Q: The target is a 2'-5' RNA ligase from Actinomycetes: MRRHLSIALRGPAAEPLERLRQVWDPRMADVVPAHVTLVYPEETLDESLLLERAESRFGEQPPFRLSLGGVFAMDGGVFVRVLDVDGAWAGLRRLLLAPPMVPVDFPPHVTIAHPRTSAQGARCHAALAGRELAGEFRVKEIQFTETGAGSFSVLRQFCLGSARTVSGGADRLQGRFLQ

The starting nanobody, numbered sequentially like the target, is: EVQLVESGGGLVQPGGSLRLSCAASGFSFEFYIMYWVRQAPGKGLEWVATISNNGRYTYYVDSVKGRFTISRDNAKKSLYLQMNSLRAEDTAVYYCARGDFPFGSPGGGDGDFAYRGQGTLVTVSS

Predicted complex (target, then binder):
């Protein structure tokens, strides 16, 4: 089982991306929706500390923007570059992955086809090479997710926003909104 | 094809030193977290050390802290383990292992360090 801090890409702007994922990697697309990973399990030496930092910091982070860009390939996988429009993705990573974590120097991206779940990477890249995908996403929440063989679940969800609007016990019963 | 080839193992006296090497090929080495893991006779795999893709972050199991040093050379696609002050309990087959990826699917295997080489035997005679 693998656990990530992840940003789900939702709404009509995500539909073209989901269609590509369904064509080129249906095994992954049938299990997990399109997303941008914020923190990988390989970077997380101390999960409890990671979640403590997330609880402390995400309420203070305003919703931010991510946009799609060019297609690229690496090691049999095909991905779409993501522009960190407001610098928030990188800023949150710096705070979350301070020691003792194991930050990896990598760009934000969305996976179209992954070599673990799809043998179609070369064909996928040949079909998509040179494309720039369009789409802008307002990130309002971050999820702590768990994935395994054919399974995906959201273990926790963190709302982004102002700490001044935090409600007490009622939020635990109805979901949590931080503004 | 992903290949990881370990070398540098051998027989050494307690208190001695060895330097293990791992030659990597078939993938973009500079983007992956790398590990050393070991398997003592009749035991499971034990994580020994971790190094981040750019080499700036290193971590060790408590039993080897201060004695072992993990390093990498991304230009040569090589991973290293300097082992000093060796003890009998360090006797094991040592494996170079690659992380699953910095990119891609949240699914898939992460348990057994599936991307590892054939190993190199280190014997510390007491």
């Amino acid at each position: 089982m693998r656990r990530h801090l992840s940003i789900a890409l939702r709404g009509p702007a995500a539909e073209p991306l989901e269609r590509l994922r369904q064509v080129w990697d249906p095994r992954m697309a049938d299990v997990v929706p399109a997303h941008v990973t914020l923190v990988y399990p390989e970077e997380t030496l101390d999960e409890s500390l990671l979640l403590e930092r997330a609880e402390s910091r995400f309420g203070e982070q305003p919703p931010f923007r991510l946009s799609l860009g060019g297609v690229f390939a690496m090691d049999g996988g095909v991905f779409v570059r993501v522009l960190d429009v407001d610098g928030a993705w990188a800023g949150l990573r710096r705070l979350l992955l301070a020691p003792p974590m194991v930050p990896v120097d990598f760009p934000p991206h969305v996976t179209i086809a992954h070599p673990r779940t799809s043998a179609q990477g070369a064909r996928c890249h040949a079909a998509l090479a040179g494309r720039e995908l369009a789409g802008e996403f307002r990130v309002k929440e971050i999820q702590f997710t768990e994935t395994g063989a054919g399974s995906f679940s959201v273990l926790r969800q963190f709302c982004l926003g102002s700490a001044r609007t935090v409600s007490g016990g009622a939020d635990r019963l109805q979901g949590r909104f931080l503004q | 094809e992903v290949q990881l080839v370990e070398s540098g193992g051998g027989l050494v006296q307690p208190g001695g030193s060895l330097r293990l090497s791992c030659a990597a090929s078939g993938f973009s080495f500079e983007f992956y977290i790398m590990y050393w893991v070991r398997q003592a006779p009749g035991k499971g795999l034990e994580w020994v050390a971790t190094i981040s893709n750019n080499g700036r972050y290193t971590y060790y199991v408590d039993s080897v802290k201060g004695r072992f040093t993990i390093s990498r050379d991304n230009a040569k696609k090589s991973l290293y383990l300097q082992m000093n002050s060796l003890r009998a309990e360090d006797t094991a087959v040592y494996y170079c292992a690659r992380g699953d990826f910095p990119f891609g699917s949240p699914g898939g295997g992460d348990g057994d360090f599936a991307y590892r080489g054939q190993g190199t035997l280190v014997t510390v005679s007491s």

A: The structures, and whether each edit helps or hurts binding, are computed predictions that no measurement has confirmed.

Q: What happens with aspartate in place of the binder's Ser28 in CDR1 and alanine in place of Ser105 in CDR3?

A: The modelled interaction gets much weaker, so the starting design remains the baseline. Ser28 hydrogen-bonds to target Asp75, and Ser105 rests against target His114. Aspartate could repel Asp75, but the variant cannot be placed reliably, and either edit may contribute.

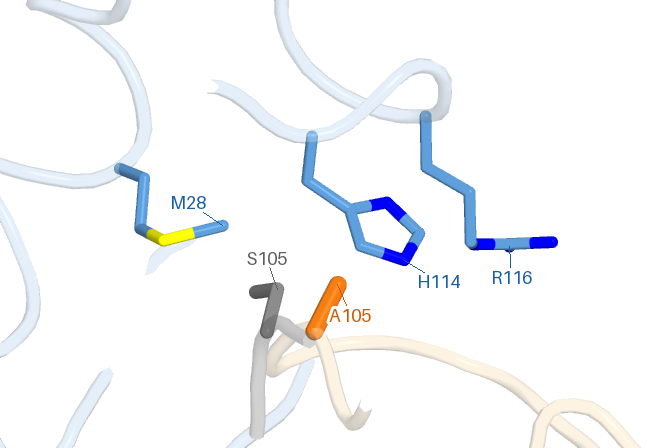
Alanine in place of binder Ser105 is shown near target Met28, His114 and Arg116, with the old side chain gray, the new one orange and target residues blue. Only one of the repeated predictions is pictured each time, with dashes for its possible hydrogen bonds; the text follows the consensus of the predictions, so the two can differ.

Q: What about leucine in place of Ser28, with tyrosine in place of Gly108 in CDR3?

A: This design is far less likely to bind, by the model, and is dropped. Leucine cannot make serine's side-chain hydrogen bond to target Asp75, while tyrosine adds bulk where glycine only grazes target Arg2 and Arg116. With no dependable structure, both are just possible causes.

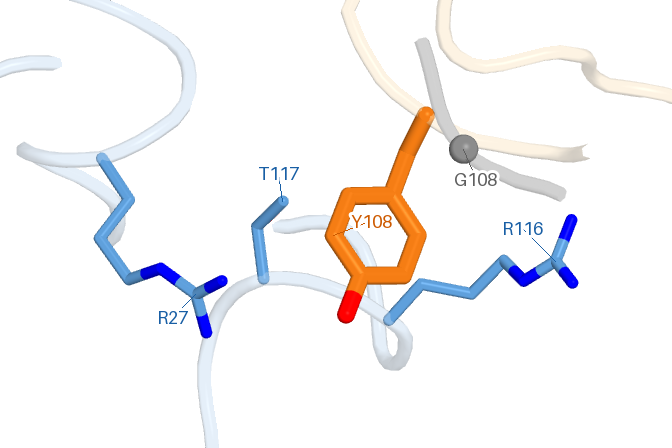
Tyrosine in place of binder Gly108 is shown with target Arg27, Arg116 and Thr117.

Q: And phenylalanine in place of Tyr59 in CDR2, with aspartate in place of Phe101 in CDR3?

A: The pair is computed to be unfavorable, and the baseline stays. Tyr59 hydrogen-bonds to the backbone of target Pro100 and Met101, and Phe101 lies against target Tyr40 and His114. The edits remove a hydroxyl and an aromatic ring, though the resulting contacts are uncertain.

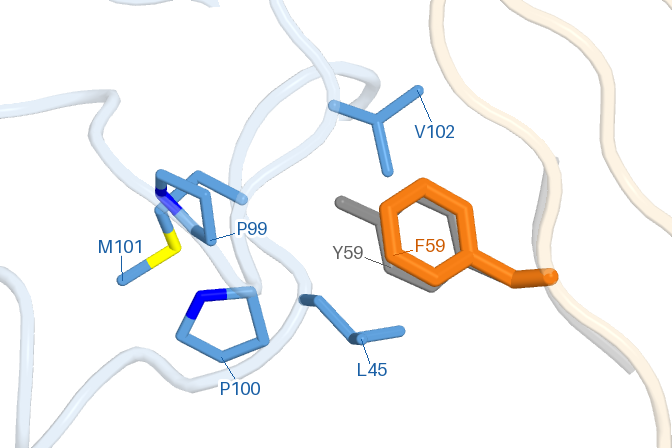
Phenylalanine in place of binder Tyr59 appears with target Leu45, Pro100, Met101 and Val102.

Q: How does glutamate in place of Asn53 in CDR2 fare?

A: It makes the modelled interaction much weaker and is discarded. Asn53 sits against target Val104 and Asp105, hydrogen-bonding to the latter's backbone. No clear binding mode emerges, but a longer, negative side chain plausibly loses that bond and repels the aspartate.

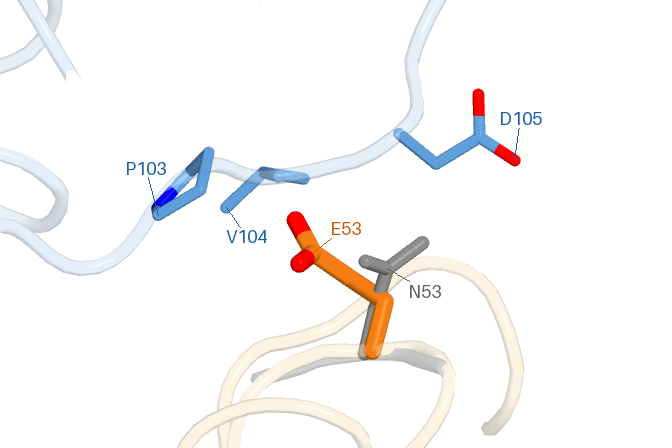
Glutamate in place of binder Asn53 is overlaid on the earlier pose, beside target Pro103, Val104 and Asp105.

Q: What comes of arginine in place of Phe101 and methionine in place of Phe103, both in CDR3?

A: Binding becomes far less likely, by the model, so neither is kept. Phe103 nestles among target Phe72, Met74, Phe79, Phe106, Pro107 and His109. Flexible methionine may fill this largely nonpolar pocket poorly, but the variant's placement is unresolved, and the arginine could also be responsible.

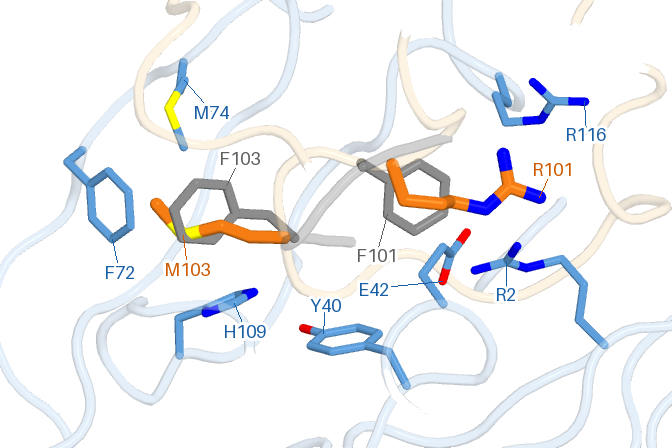
Arginine in place of binder Phe101 and methionine in place of Phe103 appear with target Tyr40, Glu42, Phe72, Met74 and His109.

Q: What about tyrosine in place of Gly107 and glutamate in place of Gly108, further along that loop?

A: The modelled interaction is about unchanged, and the baseline stands. Gly107's backbone hydrogen bond to target Thr147 gives way to tyrosine packing against target Arg27, Arg116, Thr117 and Gly150, while the glutamate makes little contact. Binder Phe103 gains a backbone bond to target His114 as binder Gly104 loses its bond to target His109, so gains and losses may cancel.

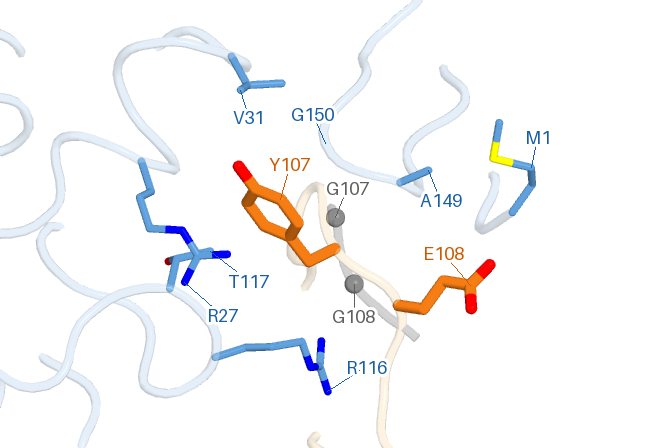
Tyrosine in place of binder Gly107 and glutamate in place of Gly108 appear with target Arg27, Arg116, Thr117 and Gly150.

Q: The next step puts tyrosine in place of Asn53 and leucine in place of Tyr59. What follows?

A: It is computed to be strongly unfavorable and is set aside. Both original side chains hydrogen-bond to the target's backbone. Losing Asn53's bond would fit the glutamate result, but the edits are not separated and no trustworthy structure is available.

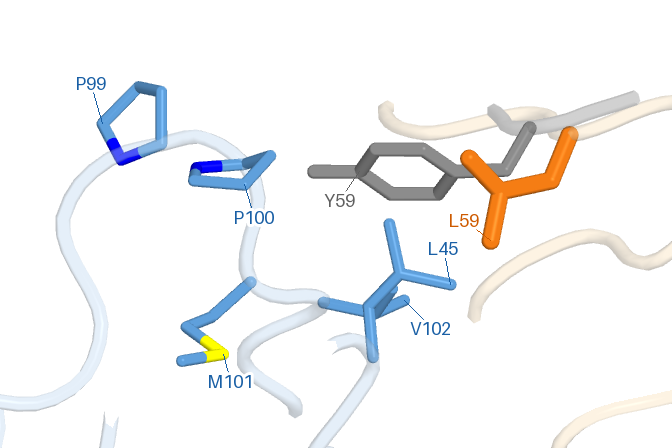
Leucine in place of binder Tyr59 is drawn with target Leu45, Pro100, Met101 and Val102.

Q: And lysine in place of Phe27 in CDR1?

A: The modelled interaction gets weaker, so phenylalanine stays. Phe27 only brushes target Asp75, and lysine's position is uncertain, so contacts don't explain this. The ring might support the loop's shape.

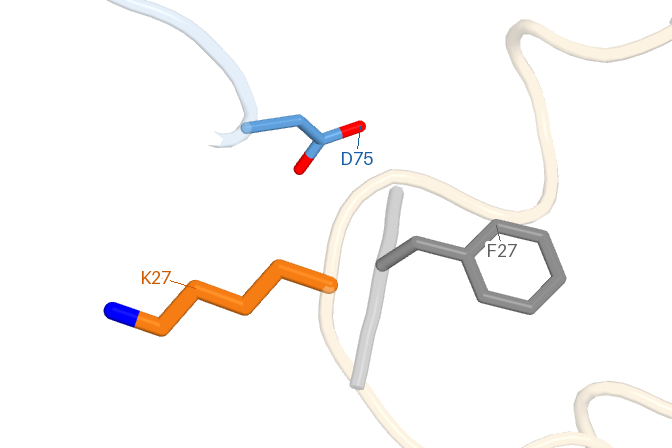
Lysine in place of binder Phe27 is overlaid on the earlier pose, near target Asp75.

Q: What about valine in place of Tyr59, with asparagine in place of Pro106 in CDR3?

A: The modelled interaction gets stronger, and this becomes the baseline. Valine gives up tyrosine's hydrogen bonds and most of its packing. Where proline lies against target Val32, His35 and Thr147, asparagine meets target His4 and His35, hydrogen-bonding to Ser6 and Thr37 and, through its backbone, to His35 and Thr147. An amide seems suited to this polar patch, though neither edit is isolated.

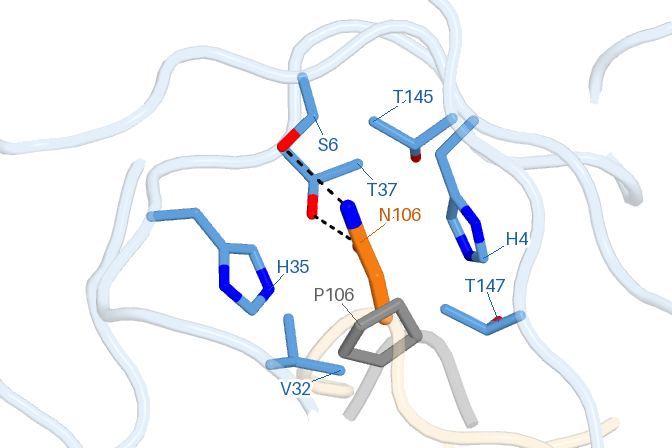
Asparagine in place of binder Pro106 is shown among target His4, Ser6, His35, Thr37 and Thr147.

Q: What does aspartate in place of Ser28 do by itself?

A: The design is less likely to bind, by the model, and serine is retained. The hydrogen bonds to target Asp75 disappear, leaving like charges close together. Repulsion is a reasonable inference, and it may also apply to the first step.

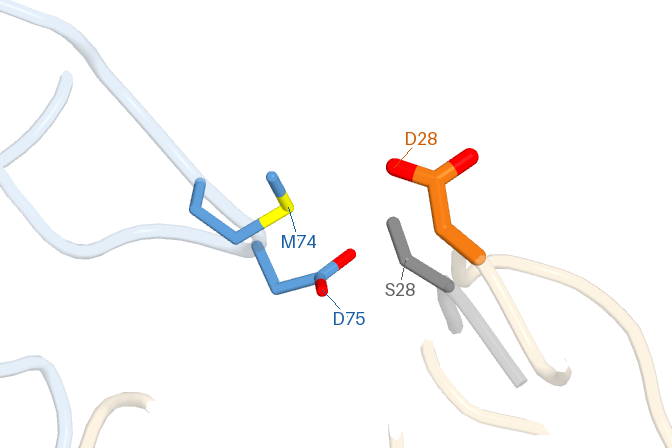
Aspartate in place of binder Ser28 appears beside target Met74 and Asp75.

Q: And alanine in place of Val59?

A: That edit is computed to be favorable and joins the baseline. Valine only skims target Leu45 and Val102, whereas alanine settles against Leu45, and binder Thr50 gains packing with target Val102. The smaller side chain probably lets the surfaces approach more closely.

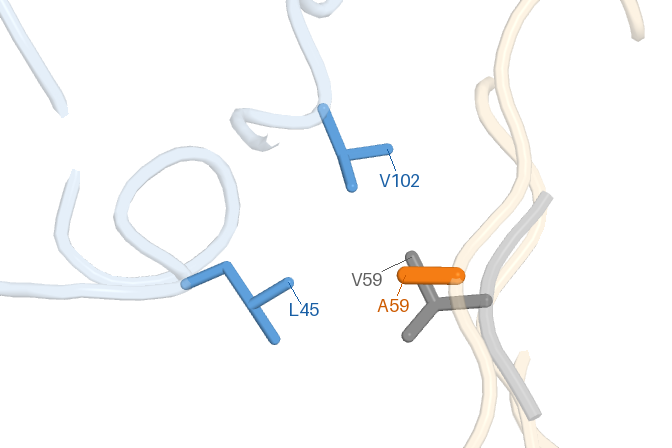
Alanine in place of binder Val59 is drawn with target Leu45 and Val102.

Q: How about glutamate in place of Phe27, with arginine in place of Gly109 in CDR3?

A: By the model, binding is much less likely, and the baseline holds. Both original residues hardly reach the target, and the variant has no reliable placement, so contacts say little. Arginine might be repelled by nearby target Arg2 and Arg116, and losing Phe27 might again disturb CDR1.

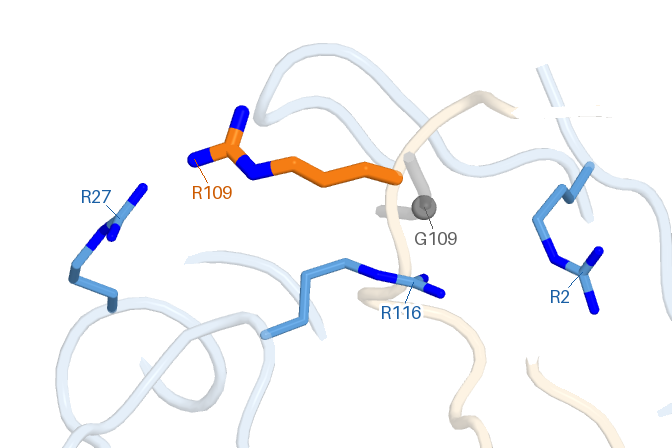
Arginine in place of binder Gly109 is shown with target Arg2, Arg27 and Arg116.

Q: What happens with threonine in place of Ser28 and glycine in place of Asn106?

A: The modelled interaction weakens, and neither is carried forward. Threonine preserves the bonds to target Asp75 and adds contact with target Met74. Glycine keeps only the backbone bond to target Thr147, losing asparagine's contacts with target His4, Ser6, His35 and Thr37. That looks the likelier cause, although binder Thr50 also loses its packing.

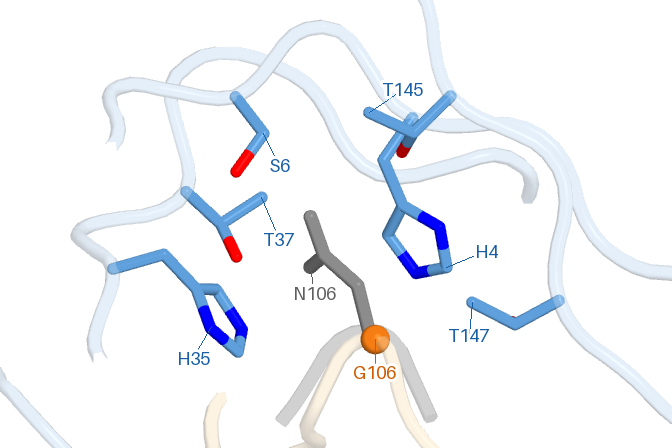
Glycine in place of binder Asn106 appears among target His4, Ser6, His35, Thr37 and Thr147.

Q: Next come glycine in place of Pro102 and leucine in place of Asp112, both in CDR3. What is the outcome?

A: This design is more likely to bind, by the model, and takes over as the baseline. Binder position 102 makes only glancing contact either way. Asp112 has no steady partner, but leucine lies against target Pro41 and Glu42. Binder Tyr35 gains a hydrogen bond to that glutamate's backbone, and binder Asp100 no longer sits near its like charge. Added packing and a freer loop may both help.

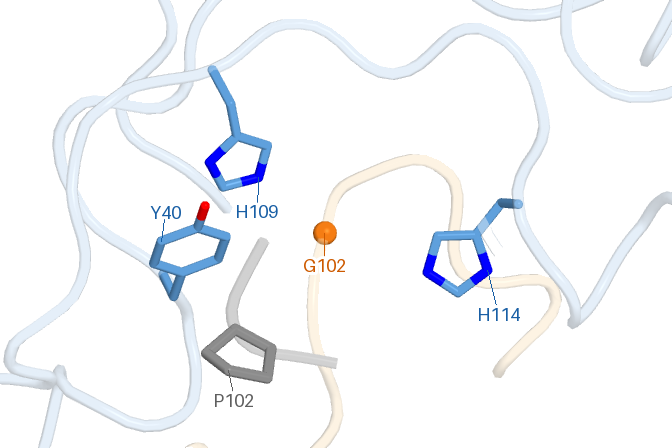
Glycine in place of binder Pro102 is shown with target Tyr40, His109 and His114, the old binder overlaid on the new pose.

Q: What about lysine in place of both Tyr32 in CDR1 and Leu112?

A: The pair is computed to be highly unfavorable and is dropped. Tyr32 contacts target Met74 and hydrogen-bonds to target Asp75. Lys32 forms a salt bridge with that aspartate but loses the packing, while Lys112 finds no lasting contact. The charge pair apparently cannot make up for the lost surface.

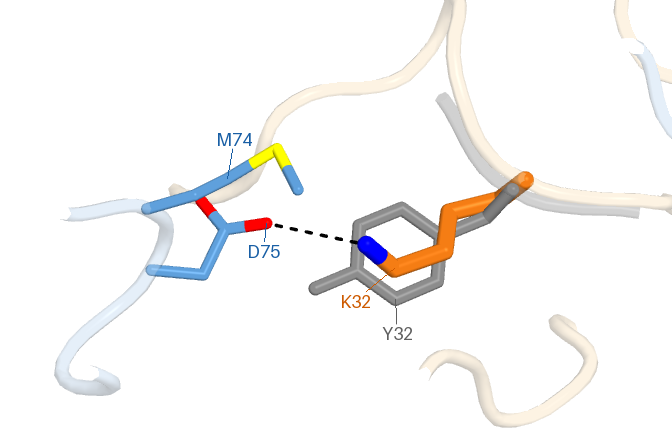
Lysine in place of binder Tyr32 is drawn beside target Met74 and Asp75.

Q: And leucine in place of Phe31 in CDR1, with threonine in place of Ser105?

A: The modelled interaction gets weaker, leaving the baseline as it is. Phe31 reaches target Met74 and Phe106, but leucine reaches only Met74. Threonine gains a backbone bond to target Arg116, which serine only brushes. Lost aromatic packing, including that of binder Phe101 with target Phe79, may outweigh the gain.

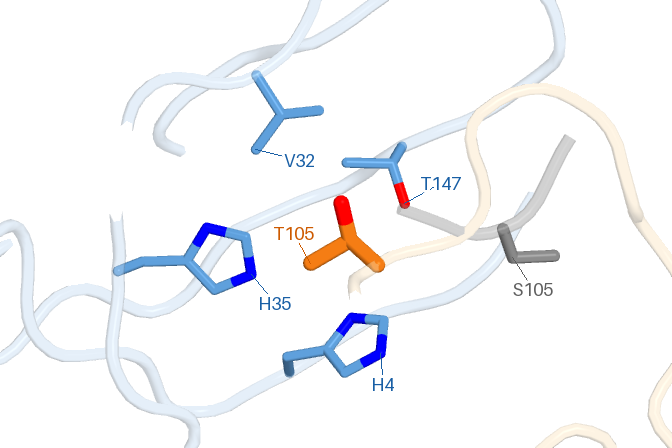
Threonine in place of binder Ser105 appears with target His4, Val32, His35 and Thr147, the old binder overlaid on the new pose.

Q: How do serine in place of Gly102 and arginine in place of Ser105 fare?

A: They make binding far less likely, by the model, and are not kept. Arginine adds hydrogen bonds to target His4, Ser6, His35 and Thr145, while Ser102 makes scant contact. However, binder Tyr35 loses its bond to target Glu42, and binder Phe101 leaves target Phe79. The contacts don't readily explain so large a drop; loop strain is one possibility.

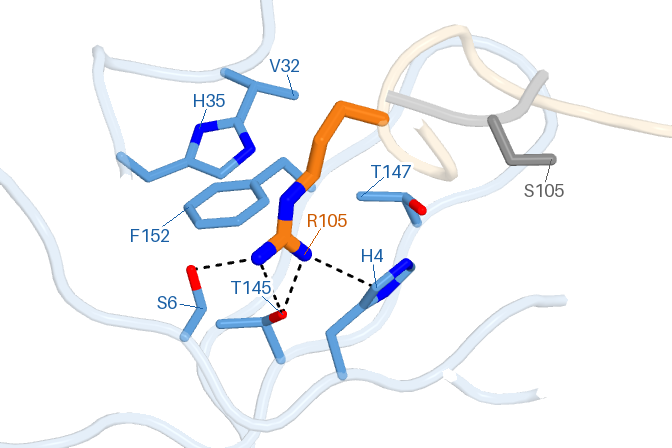
Arginine in place of binder Ser105 is shown among target His4, Ser6, His35 and Thr145.

Q: What about glycine in place of Phe101 and valine in place of Gly107?

A: The modelled interaction gets stronger, and both enter the baseline. Gly107 merely skims the target, whereas valine fits against target Met28, Val31 and Thr117 and makes a backbone bond to target Arg116. Gly101 gives up the ring's packing but hydrogen-bonds to target Glu42, although binder Tyr35 loses its bond there. Binder Gly102 gains backbone bonds to target Tyr40 and His109. Valine plausibly covers a nonpolar patch while glycine lets the loop settle, but their contributions cannot be separated.

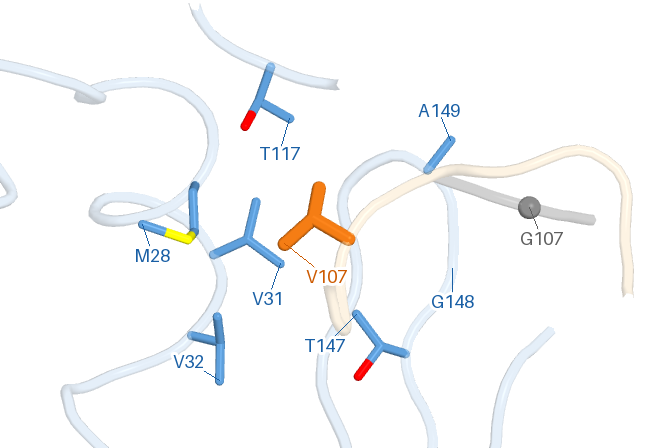
Valine in place of binder Gly107 appears with target Met28, Val31 and Thr117, the old binder overlaid on the new pose.

Q: Which design is best overall?

A: This last baseline, which the model makes far more likely to bind than the start. It carries Ala59, Gly101, Gly102, Asn106, Val107 and Leu112, and reads: EVQLVESGGGLVQPGGSLRLSCAASGFSFEFYIMYWVRQAPGKGLEWVATISNNGRYTAYVDSVKGRFTISRDNAKKSLYLQMNSLRAEDTAVYYCARGDGGFGSNVGGDGLFAYRGQGTLVTVSS

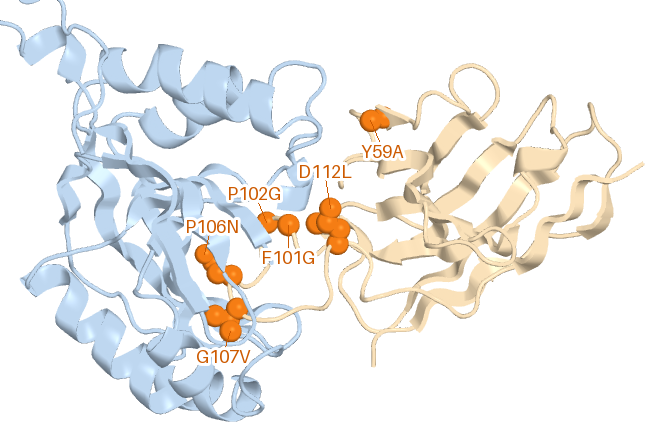
The whole final complex shows the target in pale blue and the binder in pale orange, with side chains that differ from the start as orange spheres.

Q: What does this target want from a binder?

A: In CDR3, the predictions favor aromatic Phe103 in the pocket around target Phe72 and Phe79, and polar Asn106 beside target His4 and His35. They favor nonpolar side chains at binder 107, against target Met28 and Val31, and at binder 112, against target Pro41. Glycines at binder 101 and 102 supply backbone hydrogen bonds, while binder Asp100 pairs with target Arg116. The CDR3 preferences rest on paired edits, so each is tentative.

Elsewhere, the predictions favor keeping binder Ser28, Phe31 and Tyr32 around target Met74 and Asp75, keeping binder Asn53 against the backbone of target Asp105, and using a small residue at binder 59 beside target Leu45. They disfavor acidic side chains at binder 28 and 53, which face target aspartates, and a charged residue in place of binder Phe27. Nor do they reliably reward a new salt bridge or extra hydrogen bonds when existing packing is lost along the way.